The target was holo-[acyl-carrier-protein] synthase from a candidate division WOR-3 bacterium.

Target sequence: MTLFKMISVGVDIVSVRRISFLIEKYGNRFLERVYSKRERNYCNGKKDPPICFAGKFAAKEAVIKALSLKNVSLKNIEILNSDGAPFVVVNGEVINGVSISVSHERDFAVAVCAFIKEV

Starting minibinder: NEEEEIREVREWLGFLAILHPDADPERLRKIFRRNAPEFSPEIVEEVFDEYLFFKKRGDLPDFFR

Here is the predicted structure of the unmutated complex.
């Protein structure tokens, strides 16, 4: 019998400019559709909220891909922070065994989600 | 109700079309179903048909832009 560790990875890249456009044009209609109240409170406290929102959007997409999530709305995939470290809540449940990293450069935010489980 | 669900699907599709400007219709459907799986497939397809009709004419209503 061989014990395996399997790694699932998701990656996504999001235009900050397009996120900013949606925020400017639609405001809370866009934000409330995509982000939880906790996420909105967090990003609205940042120096450049559209960068934060774009990062969380990319992270939600990366999580979906890494965990192969089905039937979960983006709003119910929360990218939250504890002591500066991101963690994931899906449908109210904290997801263990995931690591998320988010980076941005001018017009783009990129997020990677790694999920490791033993098989 | 169905009328409210149609409005919500239009709005979502508009957001996703803006975020994924290079996605062809099949790719955009896949993204939609991944991001917003709560909606009725029948309503989603009706709204997609509407979107494609206006997009081909170059005359997208504001709720898609």
């Amino acid at each position: 019998m061989t014990l395996f560790k399997m790694i699932s990875v998701g990656v996504d890249i999001v235009s900050v400019r397009r996120i900013s456009f949606l925020i400017e044009k639609y405001g809370n209609r866009f934000l409330e559709r995509v982000y939880s109240k906790r996420e909105r409170n967090y990003c609205n406290g940042k120096k450049d909220p559209p960068i934060c929102f774009a990062g969380k959007f990319a992270a939600k997409e990366a999580v979906i891909k890494a965990l192969s999530l089905k039937n979960v709305s983006l709003k119910n995939i929360e990218i939250l922070n504890s002591d500066g470290a991101p963690f994931v809540v899906v449908n109210g449940e904290v997801i263990n065994g995931v690591s998320i990293s988010v980076s941005h450069e001018r017009d783009f935010a990129v997020a990677v989600c790694a999920f490791i489980k033993e098989v | 109700n169905e009328e409210e669900e149609i409005r919500e699907v239009r709005e979502w599709l508009g957001f996703l079309a803006i975020l994924h400007p290079d996605a062809d219709p099949e790719r955009l459907r896949k993204i939609f179903r991944r991001n917003a799986p709560e909606f009725s497939p029948e309503i989603v397809e009706e709204v997609f048909d509407e979107y494609l009709f206006f997009k081909k004419r170059g005359d997208l209503p504001d709720f898609f832009r």

All structures and binding outcomes here were computed predictions of the interface, and none had experimental support.

## Design 1: L19→Y and P37→V

The model indicated that L19→Y with P37→V greatly weakened the interface. L19, in the binder's first helix, had nestled among target R18, I19, L22 and F57, while P37, in a loop, had rested on target N71, V72 and S73. The variant could not be placed reliably on the target. A bulky, polar tyrosine may have suited the largely hydrophobic pocket poorly, but the two substitutions could not be separated. The starting sequence remained the working design.

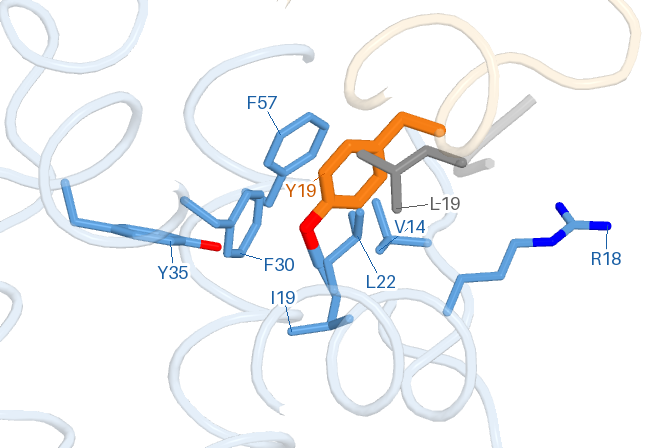
Binder L19→Y, with the old side chain in gray, the new one in orange, and target residues including I19, L22 and F57 in blue. Dashes in these pictures mark polar contacts in a single prediction; only those that persist from model to model count as bonds in the text.

## Design 2: E11→R and R34→Q

The variant with E11→R and R34→Q was predicted to have much lower affinity. E11, in the first helix, had formed salt bridges with target R29 and R33. Arginine reached target Y26 but brought positive charge close to those same arginines. In the second helix, R34 had paired with target E61 and leaned on I64, whereas glutamine only grazed I64 and V72. Either disruption of charge pairing could have contributed, and both substitutions were dropped.

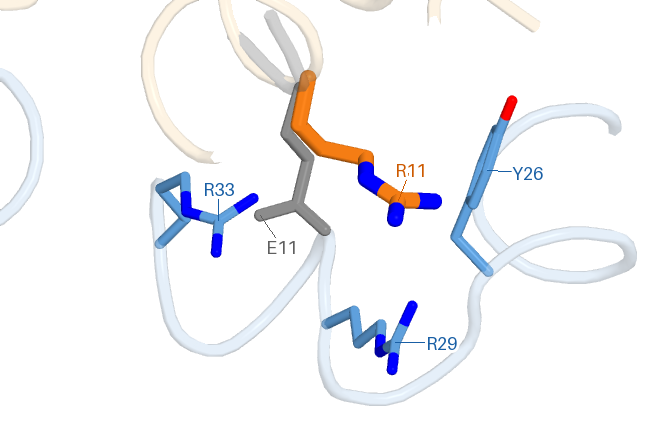
Binder E11→R beside target Y26, R29 and R33.

## Design 3: E8→R and D62→H

E8→R and D62→H in the binder were expected to lower affinity. E8, in the first helix, had lain against target R33 and formed a salt bridge with it. D62, in the C-terminal loop, had only brushed target K25 and Y26. Neither replacement held a lasting contact. Both removed an acid near a basic target residue, a plausible cost, and neither was kept.

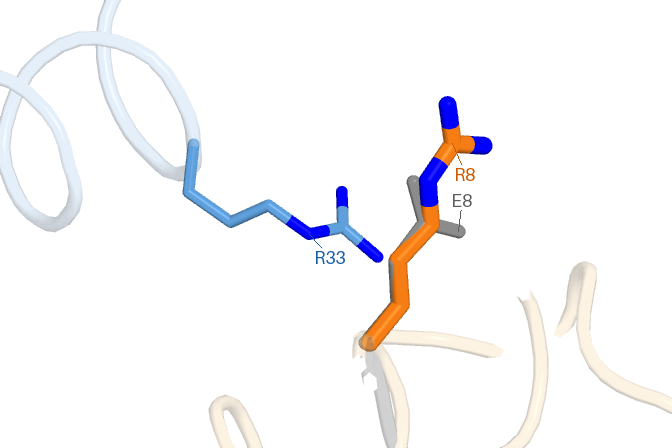
Binder E8→R near target R33.

## Design 4: R65→V

Relative to the working design, R65→V left the predicted association about the same. The binder's last residue had formed backbone hydrogen bonds with target K25 and Y26. Valine made only glancing contact with Y26, while binder F15 picked up target R29. The terminal hydrogen bonds therefore seemed dispensable, but with no gain the working design retained R65.

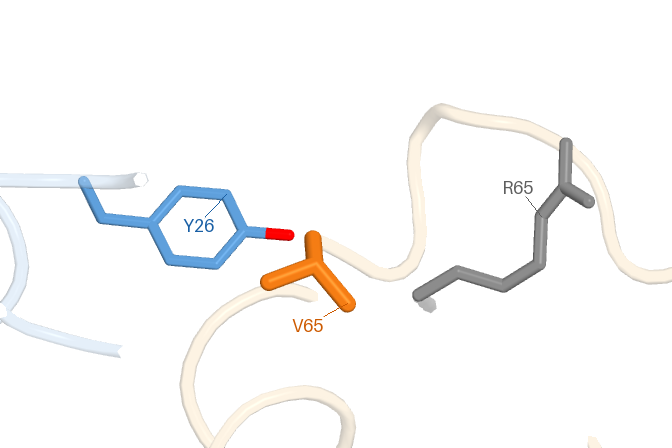
Binder R65→V near target Y26, with the old binder laid onto the new pose.

## Design 5: L19→Y and E38→A

In terms of predicted binding, L19→Y with E38→A was a large step backward. E38, a loop residue, had scarcely reached target S73, in contrast to the close fit of L19 in its pocket. Again no dependable binding arrangement emerged. Tyrosine was the common feature of this design and the first, which made crowding at position 19 the likelier explanation, though it was not tested alone. Both substitutions were discarded.

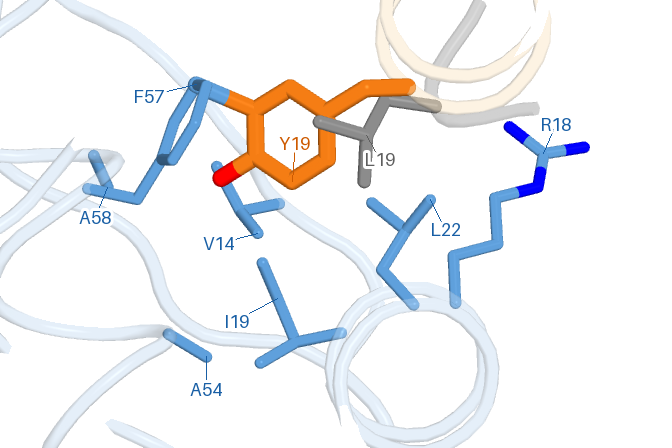
Binder L19→Y among target residues including R18, I19, L22 and F57.

## Design 6: P37→Y

When P37→Y was tried, modelled binding held roughly steady. Tyrosine covered the same target loop residues as proline, N71, V72 and S73, suggesting room for a larger side chain. Meanwhile, target R33 changed partners. It gained a salt bridge with binder E38 and contact with F39, but lost its packing with E8 and F15 and its salt bridge with E11. These exchanges may have cancelled out, and the working design was unchanged.

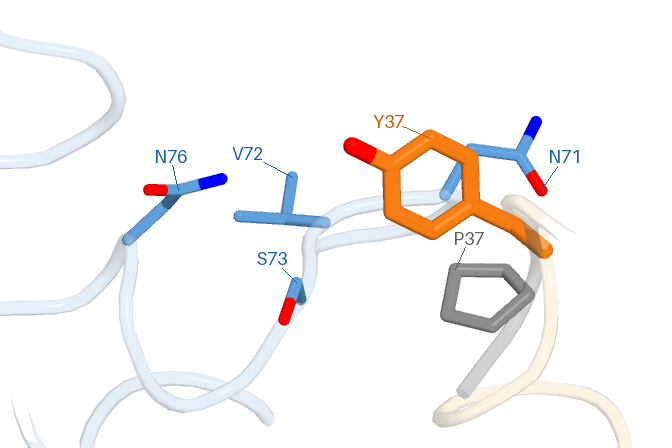
Binder P37→Y against target N71, V72, S73 and N76.

## Design 7: E38→S and F39→L

According to the model, E38→S with F39→L weakened the interface. Both loop positions had been peripheral. Serine, like glutamate, only skimmed target S73, and leucine lost the faint contact of F39 with target R33. A hydrogen bond between the backbones of binder N35 and target L74 also disappeared. The direct contacts explained little, although a shift in the loop might have disturbed its neighbours. Neither substitution was kept.

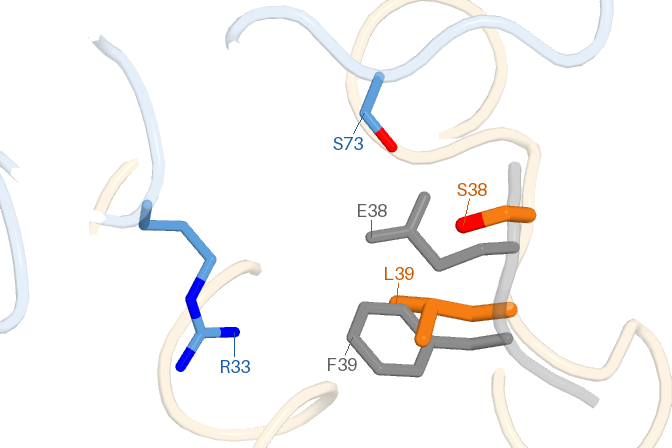
Binder E38→S and F39→L near target R33 and S73.

## Design 8: F15→L and E38→Y

The variant carrying F15→L and E38→Y was classed as lower in predicted affinity. F15, in the first helix, had spanned target L22, Y26, F30 and R33. The smaller leucine no longer reached R33, and tyrosine at 38 found no stable partner. Packing also lapsed between binder E8 and target R33, binder W12 and target V34, and binder L19 and target R18. An aromatic ring may have filled this broad patch better, though E38→Y could have shared the blame. The pair was dropped.

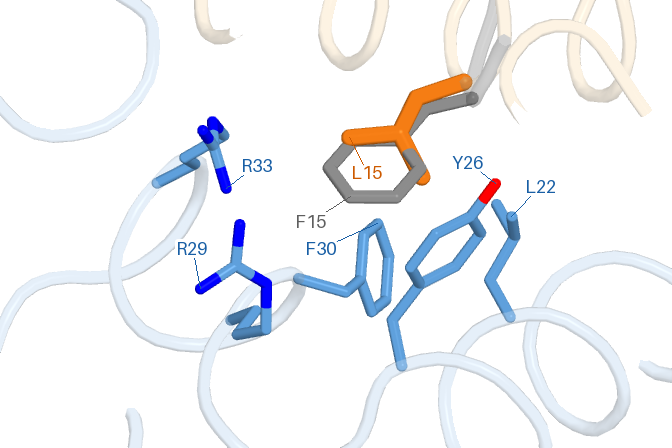
Binder F15→L facing target L22, Y26, R29, F30 and R33.

## Design 9: E11→K

E11→K in the binder was expected to lower affinity sharply. Lysine gave up the salt bridges to target R29 and R33 and put a like charge beside R29, while binder E8 stopped packing on R33. This lone substitution echoed design 2 and supported the inference that positive charge at position 11 was repelled by the target's arginines. It was not retained.

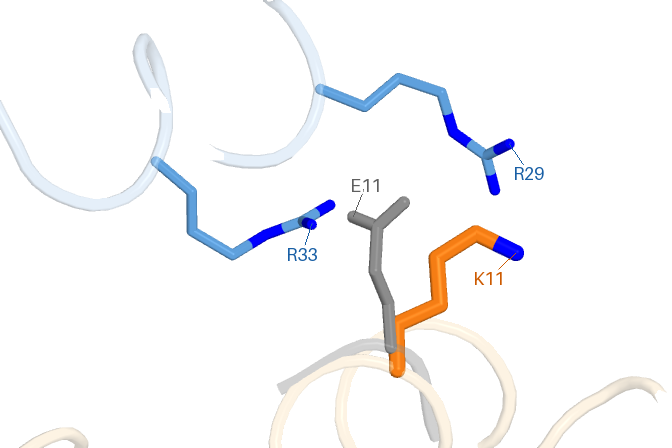
Binder E11→K beside target R29 and R33.

## Design 10: I18→Q and R34→K

Compared with the working design, I18→Q with R34→K greatly weakened the predicted association. Binder I18, late in the first helix, had covered target F21 and L22 and made a backbone hydrogen bond with target R18. The variant yielded no trustworthy complex. Polar glutamine may have matched that hydrophobic surface badly, or lysine may have failed to reproduce arginine's pairing with target E61. Both were set aside.

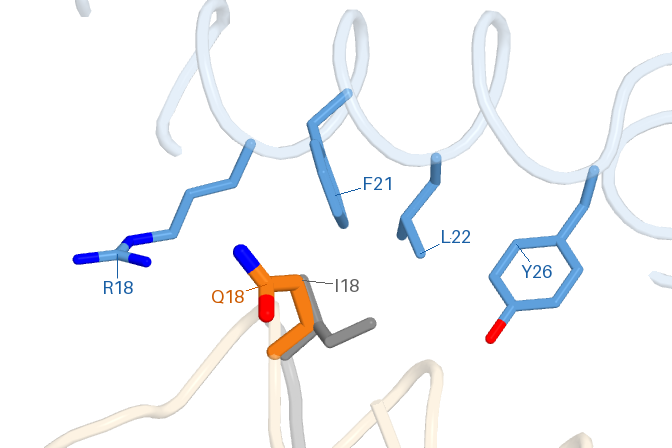
Binder I18→Q near target R18, F21, L22 and Y26.

## Design 11: E8→Q

For predicted binding, E8→Q was neither a clear gain nor a clear loss. Glutamine, similar in size to glutamate but neutral, lost the salt bridge and stayed only marginally in touch with target R33. That bridge thus appeared optional, suggesting that design 3 had suffered from the added positive charge, from D62→H, or from both. The working design kept E8.

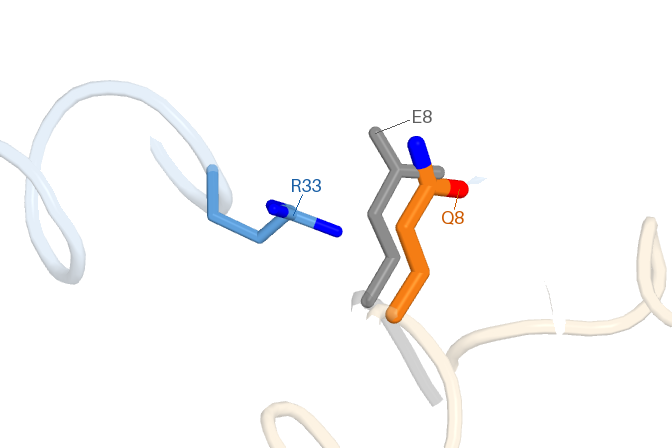
Binder E8→Q near target R33.

## Design 12: I18→V and N35→T

With I18→V and N35→T, binding rose according to the model. Valine preserved the packing on target F21 and L22 and the backbone hydrogen bond with R18. In the second helix, threonine still lay against target L74 but lacked asparagine's hydrogen bonds to E61 and the L74 backbone. Binder D62 gained a salt bridge with target K25, while target R33 lost its bridge to E8 and its contact with F15. These mixed changes did not clearly explain the gain, and neither substitution could be credited alone. This became the working design.

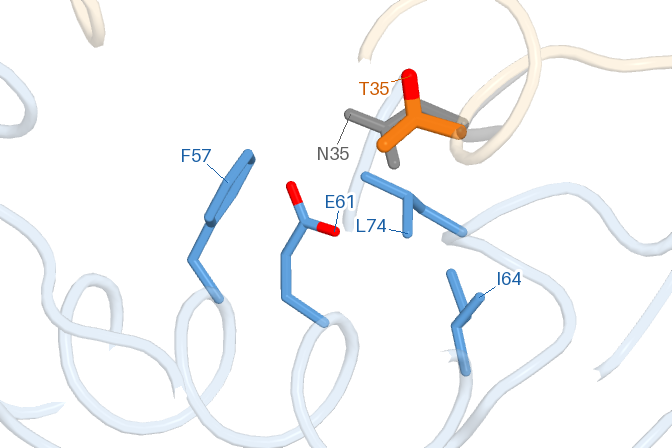
Binder N35→T near target F57, E61, I64 and L74.

## Design 13: W12→F

The model indicated that W12→F strengthened the interface. In the first helix, tryptophan had contacted target R33, V34 and L74, and phenylalanine kept R33 and L74. Binder E8 recovered its salt bridge with R33, F15 now packed against R29 and R33, and binder R34 no longer sat near the like charge of target K65. The smaller ring may have let the helix settle more closely. W12→F was carried forward.

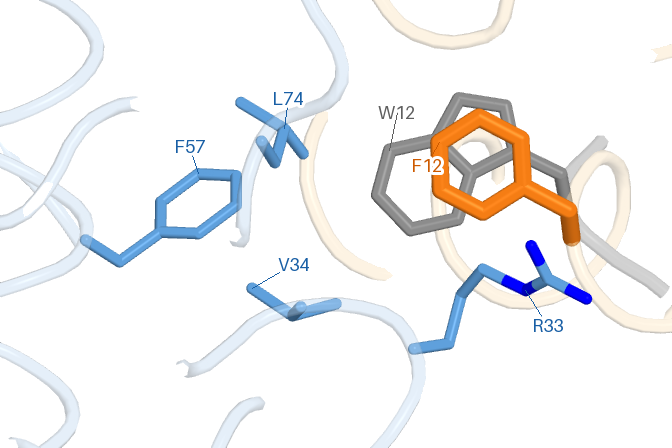
Binder W12→F among target R33, V34, F57 and L74.

## Design 14: E11→Y and P37→M

The variant with E11→Y and P37→M was predicted to have higher affinity. E11 had by then been packing and pairing with target R29 only. Tyrosine gave up that salt bridge but lay against both Y26 and R29, offering a ring without the positive charge of arginine or lysine. Methionine kept proline's contacts with target N71 and V72.

Elsewhere, binder E8 took over the bridge to R29, and H20 formed a hydrogen bond with target E61. Binder R34 gained packing on target K70 while losing a backbone hydrogen bond with N71. Added packing with preserved charge pairing was a plausible reason for the gain, though neither substitution was isolated. Both joined the working design.

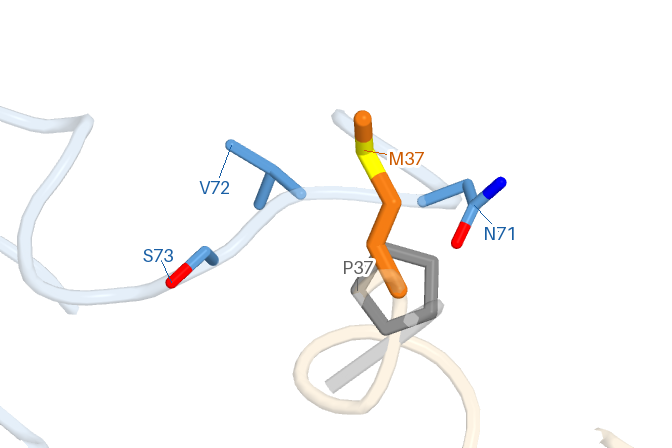
Binder P37→M against target N71, V72 and S73.

## Design 15: D62→Y

D62→Y in the binder was expected to reduce affinity substantially. Aspartate now formed a salt bridge with target K25 and backbone hydrogen bonds with K25 and Y26, whereas tyrosine made no persistent contact. Binder R65 also lost its hydrogen bond to K25, and R34 traded packing on target K70 for a backbone hydrogen bond with N71. The small acid had probably helped hold the binder's tail on the target, so D62 stayed.

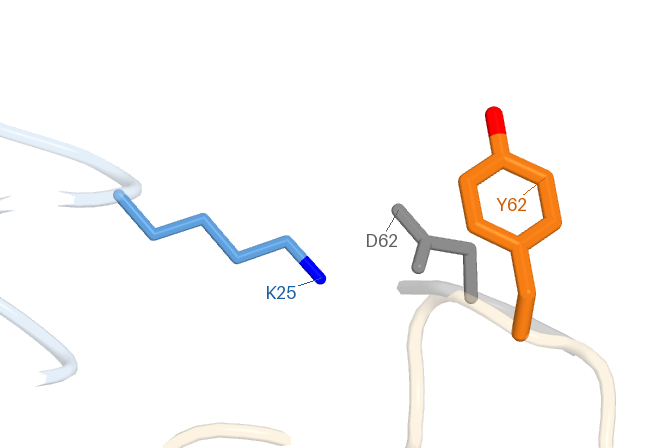
Binder D62→Y near target K25.

## Design 16: E8→D and L19→A

Relative to the working design, E8→D with L19→A weakened the predicted association severely. E8 had bridged to target R29 and R33, and L19 had filled the space among target R18, I19, L22, F30 and F57. The model found no convincing placement for the variant. Aspartate kept the charge with less reach, while alanine removed most of a hydrophobic side chain. An underfilled pocket seemed the likelier cause, although the pairing left this unproven. Neither substitution was kept.

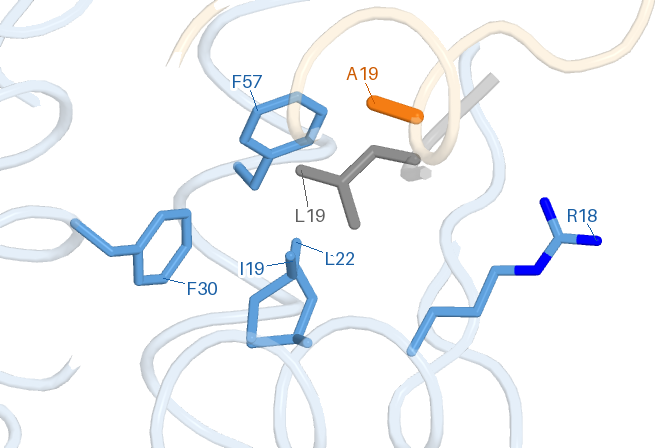
Binder L19→A facing target R18, I19, L22, F30 and F57.

## What the predictions favored

Design 14 was the best overall, carrying E11→Y, W12→F, I18→V, N35→T and P37→M. Its interface was modelled with confidence, and its predicted binding was far better than that of the starting design.

Final sequence: NEEEEIREVRYFLGFLAVLHPDADPERLRKIFRRTAMEFSPEIVEEVFDEYLFFKKRGDLPDFFR

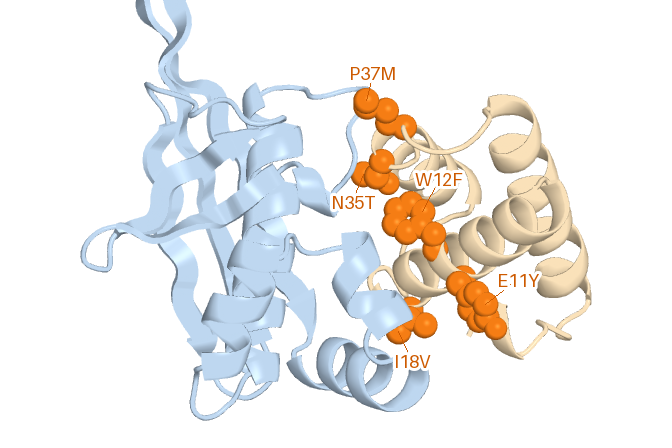
The whole final complex, with the target in pale blue, the binder in pale orange and the side chains that differed from the start as orange spheres.

The predictions favored a well-fitted hydrophobic face on the binder's first helix. This meant phenylalanine rather than tryptophan at 12, an aromatic ring at 15 across target L22, Y26 and F30, a branched aliphatic residue at 18, and leucine at 19. Every design with tyrosine or alanine at 19 fared much worse, although each carried a second substitution.

Around this face, the predictions favored acidic or neutral side chains near target R29 and R33, such as E8 and Y11, along with aspartate at 62 for target K25. The best design also kept binder R34 opposite target E61, with T35 on target L74 and M37 on target N71 and V72. Positions 37 and 65 appeared comparatively tolerant. The changes to avoid, on these predictions, were positive charge at 11 and probably at 8, tyrosine in place of D62, and probably any large change in side-chain size at 19.